Side-chain changes in a nanobody against a bAvd-like domain

The helical face of this bAvd-like domain-containing protein, from the Parcubacteria group, posed a problem of mixed chemistry. Aliphatic and aromatic side chains lay beside acids and lysines, and a nanobody (VHH) had to cover the greasy surface without stranding charges away from water. All structures and outcomes here came from a structural model, so they are plausible predictions that no measurement has checked.

Target sequence: MWHGYRNDFPKSSRYTLGDKIDSTFIHILECLFIASYQSKTEKLPMIRVAVRKTDVLKFFLRVAWELRALDNRKYALLSEKTDELGRMIGGWKKGLESKTPAR

Starting nanobody: QVQLVESGGGLVQPGGSLRLSCAASGFAFRDRLMSWVRQAPGEGFEWVSSILEGGITFDGDSAKGRFTTSRDDAKNTLYLQMSNLQPEDTGVYYCATLHFDDEFSFNISWGQGTQVTVSS

Co-folded model of the target and the binder:
Amino acid sequence: MWHGYRNDFPKSSRYTLGDKIDSTFIHILECLFIASYQSKTEKLPMIRVAVRKTDVLKFFLRVAWELRALDNRKYALLSEKTDELGRMIGGWKKGLESKTPAR
Amino acid sequence: QVQLVESGGGLVQPGGSLRLSCAASGFAFRDRLMSWVRQAPGEGFEWVSSILEGGITFDGDSAKGRFTTSRDDAKNTLYLQMSNLQPEDTGVYYCATLHFDDEFSFNISWGQGTQVTVSS
Repeated sequence: MWHGYRNDFPKSSRYTLGDKIDSTFIHILECLFIASYQSKTEKLPMIRVAVRKTDVLKFFLRVAWELRALDNRKYALLSEKTDELGRMIGGWKKGLESKTPAR
Repeated sequence: QVQLVESGGGLVQPGGSLRLSCAASGFAFRDRLMSWVRQAPGEGFEWVSSILEGGITFDGDSAKGRFTTSRDDAKNTLYLQMSNLQPEDTGVYYCATLHFDDEFSFNISWGQGTQVTVSS
């Protein structure tokens, strides 16, 4: 069955994946916000959640692209920004774990 | 110094509309993730929306279908167009930006907020 016939499917399935992407991104930002107000010892659990949700976001973006709900240009831009966010959160996590020297 | 100044709040009836603005200075606005965050009386903070460089938005559940977030990089201004406002949208609306100074410094800069009141 060819992907071209997907254009006849209800738009609700594409919008539902869009909702997952939106909520995952917002949840990452909420985790970072909450962590910013916590003590150093309490930040790490919330940052670990943010790392996991960044991985989930990458997965949803890939699925959306494979289903052609996200074009190549949008996927490239969103993937780049998500990777950048992931590197920054990962650096923050490592700094709090005291395994990575301060820059 | 990062400065964020919200405006455009006020009293509206249910079903009404408001347009919030946030004037930004002291940083490279064009490159920054910008967000709207709100706090209802006696409640915690709720993330309303975020907008990336290039105008890509991510909407929280409360904003979907009713609020539109946009940015004007030439004017260093963030906007929130709110429609079909309901009493549960009452609260203080903050403009916020998130940034990393280095691997160990994560910061959030806030404006003073603008009050939105939806009441009969």

Residues are numbered sequentially along each chain, without an antibody scheme. Each step altered the working design, the best nanobody up to that point, and was compared with it.

I56N, in CDR2, decreased predicted affinity sharply. Isoleucine had rested against target L77 and L78, and the variant could not be placed reliably. A polar amide was probably a poor partner for two leucines.

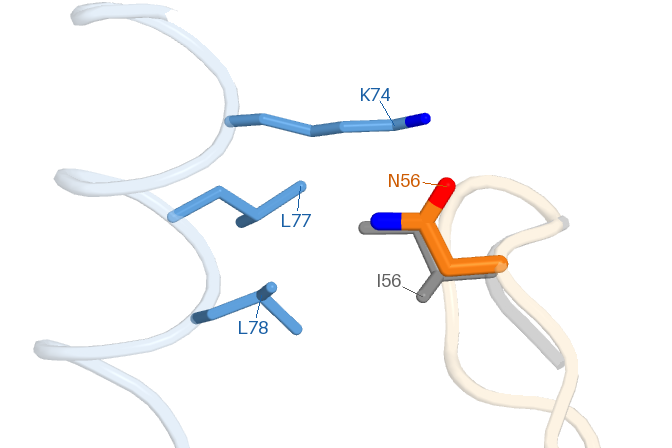
I56N is overlaid on the earlier pose, with the old side chain gray, the new one orange, and target K74, L77 and L78 blue. Throughout, dashed lines are the polar contacts of just the one model drawn; a bond that most other predictions lack is treated as absent in the text.

The CDR3 pair F104M and F106R scored far below the working design. F104 had touched target G95, P101 and A102, while F106 lay against target L32, S36 and W92. No dependable pose emerged. Putting a charge on that largely nonpolar patch may have been costly, but the changes were not separated.

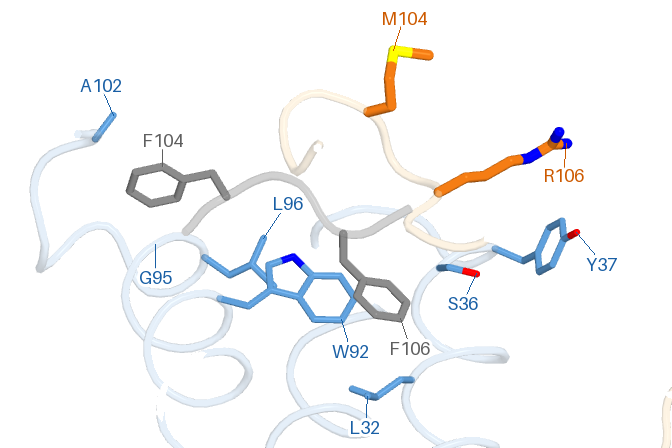
F104M and F106R are shown on the earlier pose with target L32, S36, W92, G95 and A102.

With I56K, computed binding went far down. The packing on target L77 and L78 gave way to an uncertain pose. Lysine, like asparagine, has an end that prefers water, which suggested that this spot needed hydrocarbon.

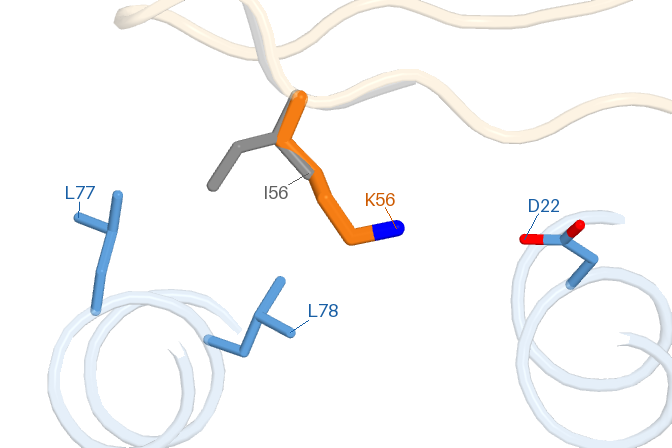
I56K is laid onto the earlier pose near target D22, L77 and L78.

F104L was predicted to be harmless, though no improvement, and was not kept. Leucine still met target G95 but let go of P101 and A102, so those contacts apparently contributed little.

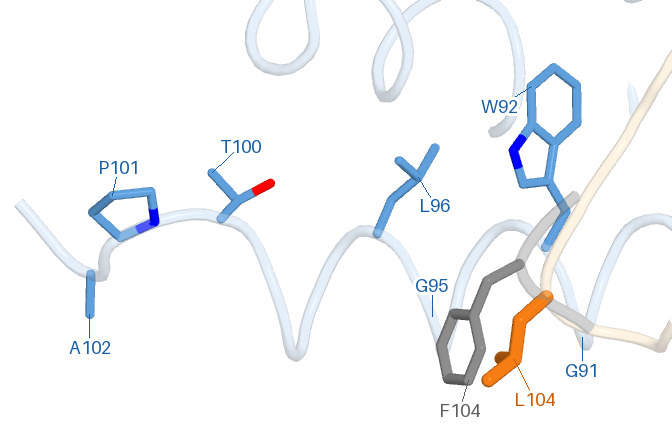
F104L is shown with target W92, G95, P101 and A102.

L98F, in CDR3, made the modelled interaction much stronger and entered the working design. Leucine had only grazed target L29 and L32, whereas phenylalanine settled against L29. Elsewhere in the loop, F100 gained target I89, and F104 traded target G95 for M88. The larger ring may have filled a gap and seated the loop better on the helices.

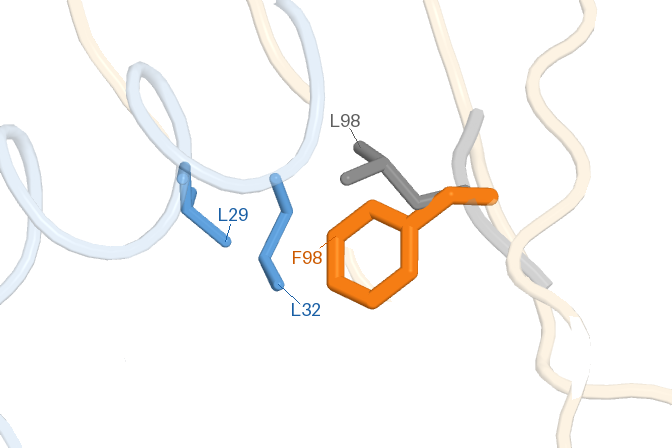
L98F is shown beside target L29 and L32.

F58R, in CDR2, was predicted to be very harmful. The ring had nestled among target I21, F25, I26 and L78, and the arginine variant had no clear placement. That hydrophobic cluster probably offered little compensation for stripping water from a charge.

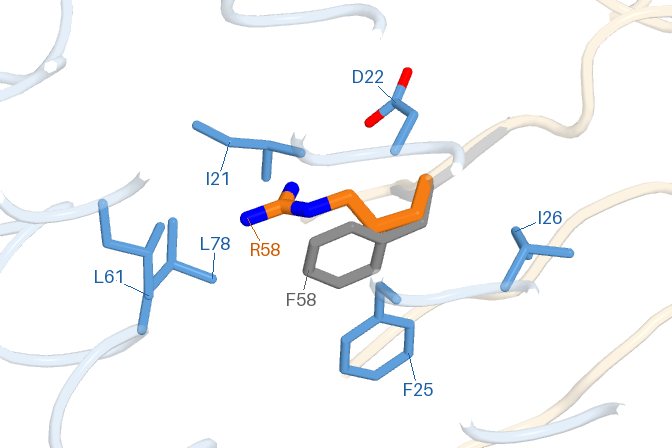
F58R is overlaid on the earlier pose among target I21, F25, I26 and L78.

F104L, now alongside F98, left predicted affinity about level and was set aside. Phenylalanine had contacted target M88 and G91. Leucine retained G91, lost M88 and formed a backbone-to-backbone hydrogen bond with target W92, perhaps an even exchange.

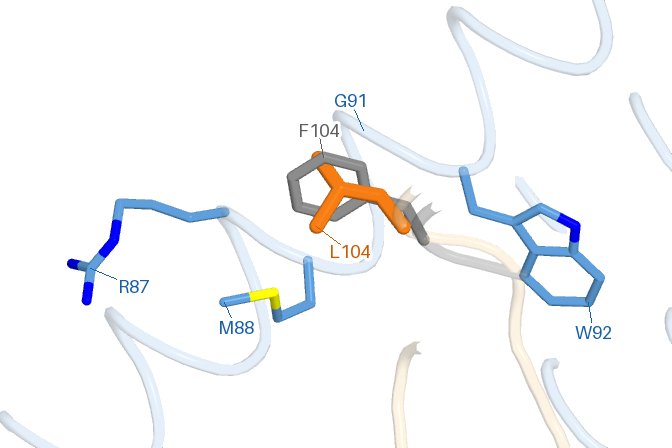
F104L is shown with target R87, M88, G91 and W92.

Combining F58S with F98L weakened the modelled interaction greatly and left the pose unresolved. Serine removed the ring facing target I21, F25, I26 and L78, while leucine undid the earlier gain at target L29. The reversion alone would be expected to cost a lot, so the share due to serine was unclear.

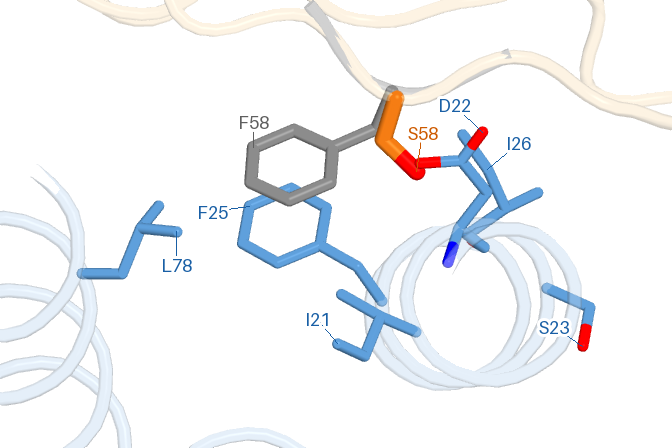
F58S is laid onto the earlier pose near target I21, F25, I26 and L78.

I56V with F106Y brought a large decrease in predicted affinity. Valine shortened the side chain facing target L77 and L78, and tyrosine added a hydroxyl to the ring facing target L32, S36 and W92. Either conservative change might have spoiled a close fit, but there was no trustworthy structure to show how.

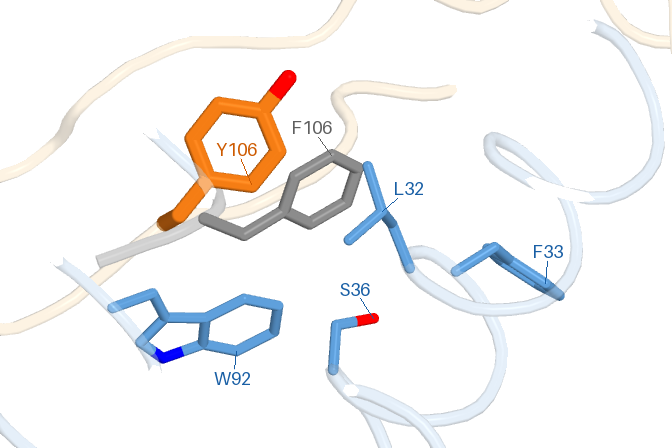
F106Y is shown on the earlier pose with target L32, F33, S36 and W92.

After S35R, in CDR1, computed binding went down steeply. Serine had only brushed target L29, and the variant found no settled position. There was probably too little room for a long, charged side chain.

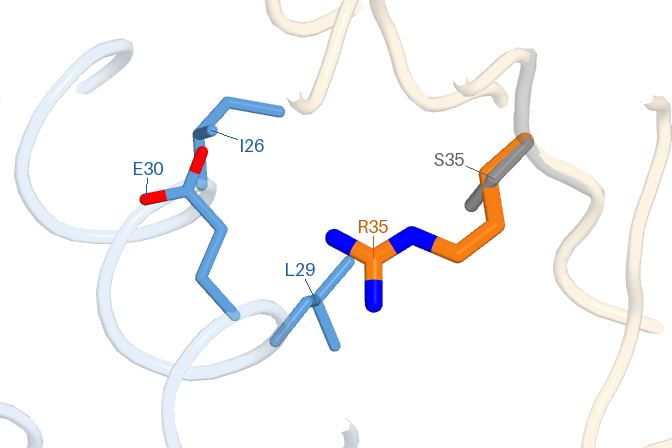
S35R is overlaid on the earlier pose beside target I26, L29 and E30.

F100R, in CDR3, scored far below the working design. Phenylalanine had spanned target M88, I89 and W92, but arginine held only M88. Binder F104 also left target M88 and G91 for G95, and binder F106 exchanged target S36 for M88. The ring seemed both to cover hydrophobic surface and to support the loop's arrangement.

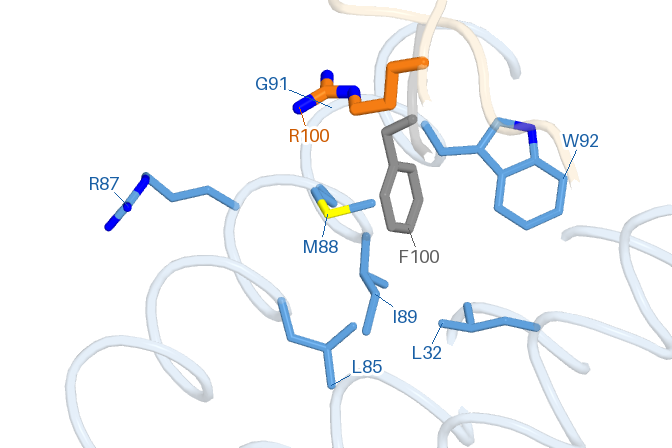
F100R is shown with target L85, M88, I89 and W92.

Together, S50M in CDR2 and F104I in CDR3 were predicted to be strongly harmful. S50 had lain just within reach of target F25, I26 and L29, and F104 against target M88 and G91. The new contacts were uncertain. Since position 104 had tolerated leucine, crowding by methionine was a plausible cause, although the branching of isoleucine could also have mattered.

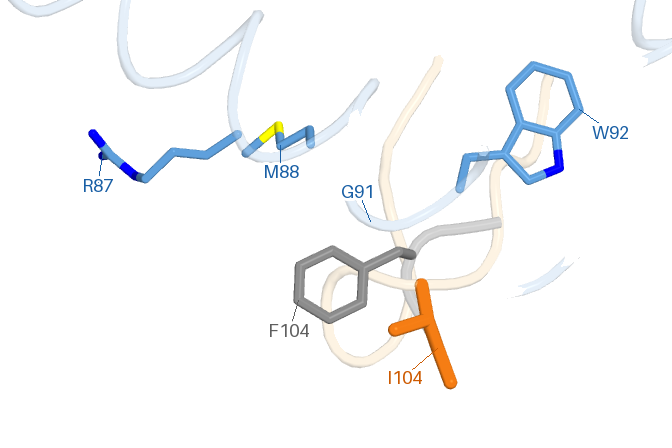
F104I is shown near target R87, M88, G91 and W92.

S105L, in CDR3, made the modelled interaction much weaker. Serine had made only glancing contact with target W92, and the variant lacked a reliable pose. The contacts did not explain so large a loss.

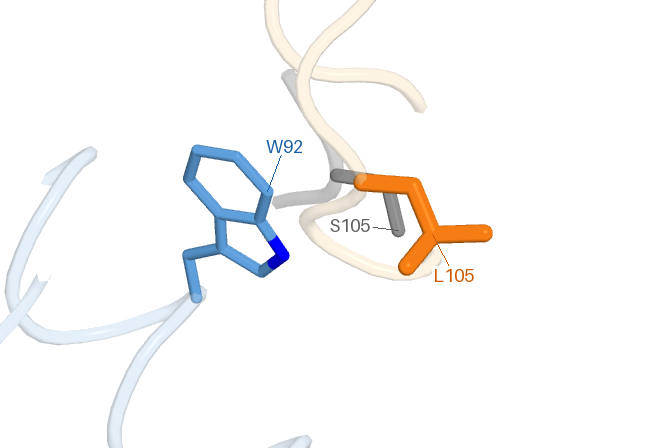
S105L is shown beside target W92.

With F58Y and F106W, predicted affinity decreased greatly, and the binder's placement became doubtful. F58 had fitted among target I21, F25, I26 and L78, and F106 against target L32, S36 and W92. Keeping both aromatic was not enough, perhaps because of the added hydroxyl, the bulkier indole or both.

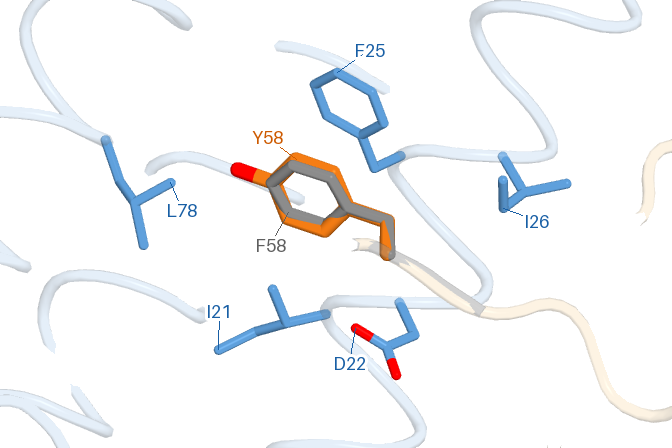
F58Y is laid onto the earlier pose among target I21, F25, I26 and L78.

F100V sent computed binding far down. Like arginine, valine kept target M88 but lost I89 and W92. Binder F104 came away from target M88 and G91, and binder F106 from target S36. New contacts of F98 with target L32 and F106 with target M88 did not compensate. Position 100 appeared to need a ring's breadth as well as hydrophobicity.

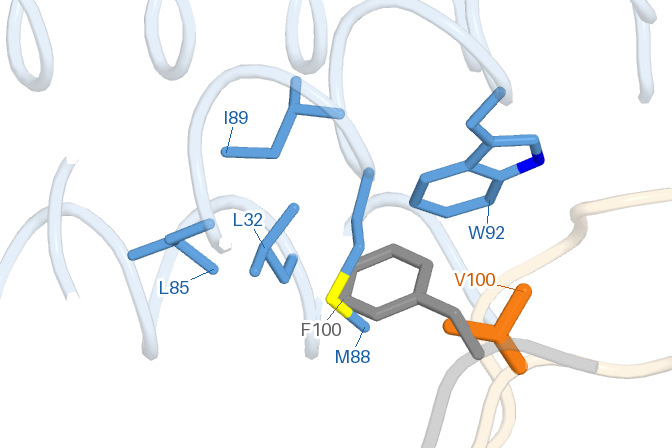
F100V is shown with target L32, M88, I89 and W92.

F104Y with S105D increased predicted affinity, and both were carried forward. Tyrosine kept the contacts with target M88 and G91, while aspartate, like serine, only skimmed target W92. Framework W110 regained a hydrogen bond to target Y37 that the starting design had made. More polar groups may have suited the edge of the interface, but the local contacts did not explain the gain, and neither change was tested alone.

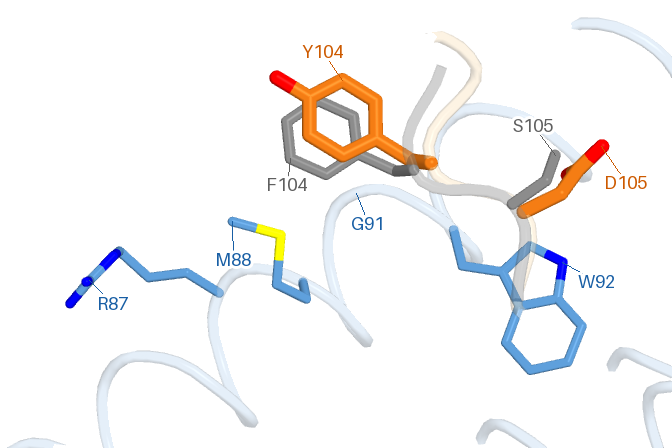
F104Y and S105D are shown with target R87, M88, G91 and W92.

L33S in CDR1, paired with Y104H, scored about level with the working design and was not adopted. Serine lost the packing on target F25, and histidine gave up target M88 and only grazed G91 and W92. Binder S50 and L52 now lay against target F25, possibly making up the difference, while binder E53 came close to the like charge of target E84.

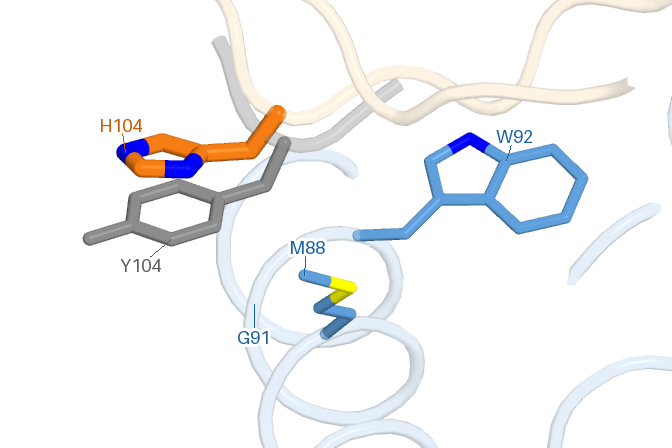
Y104H is shown near target M88, G91 and W92.

The best design overall carried L98F, F104Y and S105D. It scored far above the starting nanobody, and its interface was predicted with confidence.

Final sequence: QVQLVESGGGLVQPGGSLRLSCAASGFAFRDRLMSWVRQAPGEGFEWVSSILEGGITFDGDSAKGRFTTSRDDAKNTLYLQMSNLQPEDTGVYYCATFHFDDEYDFNISWGQGTQVTVSS

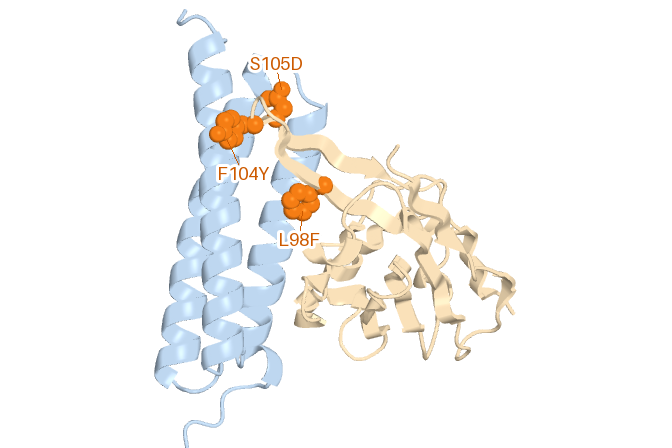
The whole final complex is shown with the target pale blue, the binder pale orange, and the side chains from L98F, F104Y and S105D as orange spheres.

For this target, the predictions favored closely fitted nonpolar side chains along the helices. These were binder F58 among target I21, F25, I26 and L78; I56 on target L77 and L78; F98 on target L29 and L85; and F100 across target M88, I89 and W92. Phenylalanine also seemed the safest choice at binder position 106, against target L32, S36 and W92, though it was only changed in pairs. Framework F45, W47 and W110 covered target F33, and salt bridges joined binder E53 to target K81 and binder K64 to target D19 and D22, but no step tested those binder residues.

Binder position 104 was more forgiving, and did best as tyrosine paired with D105. The predictions argued against polar or charged residues at binder position 56, arginine at 35, 58 or 100, smaller aliphatic replacements for the rings at 98 and 100, and leucine at 105.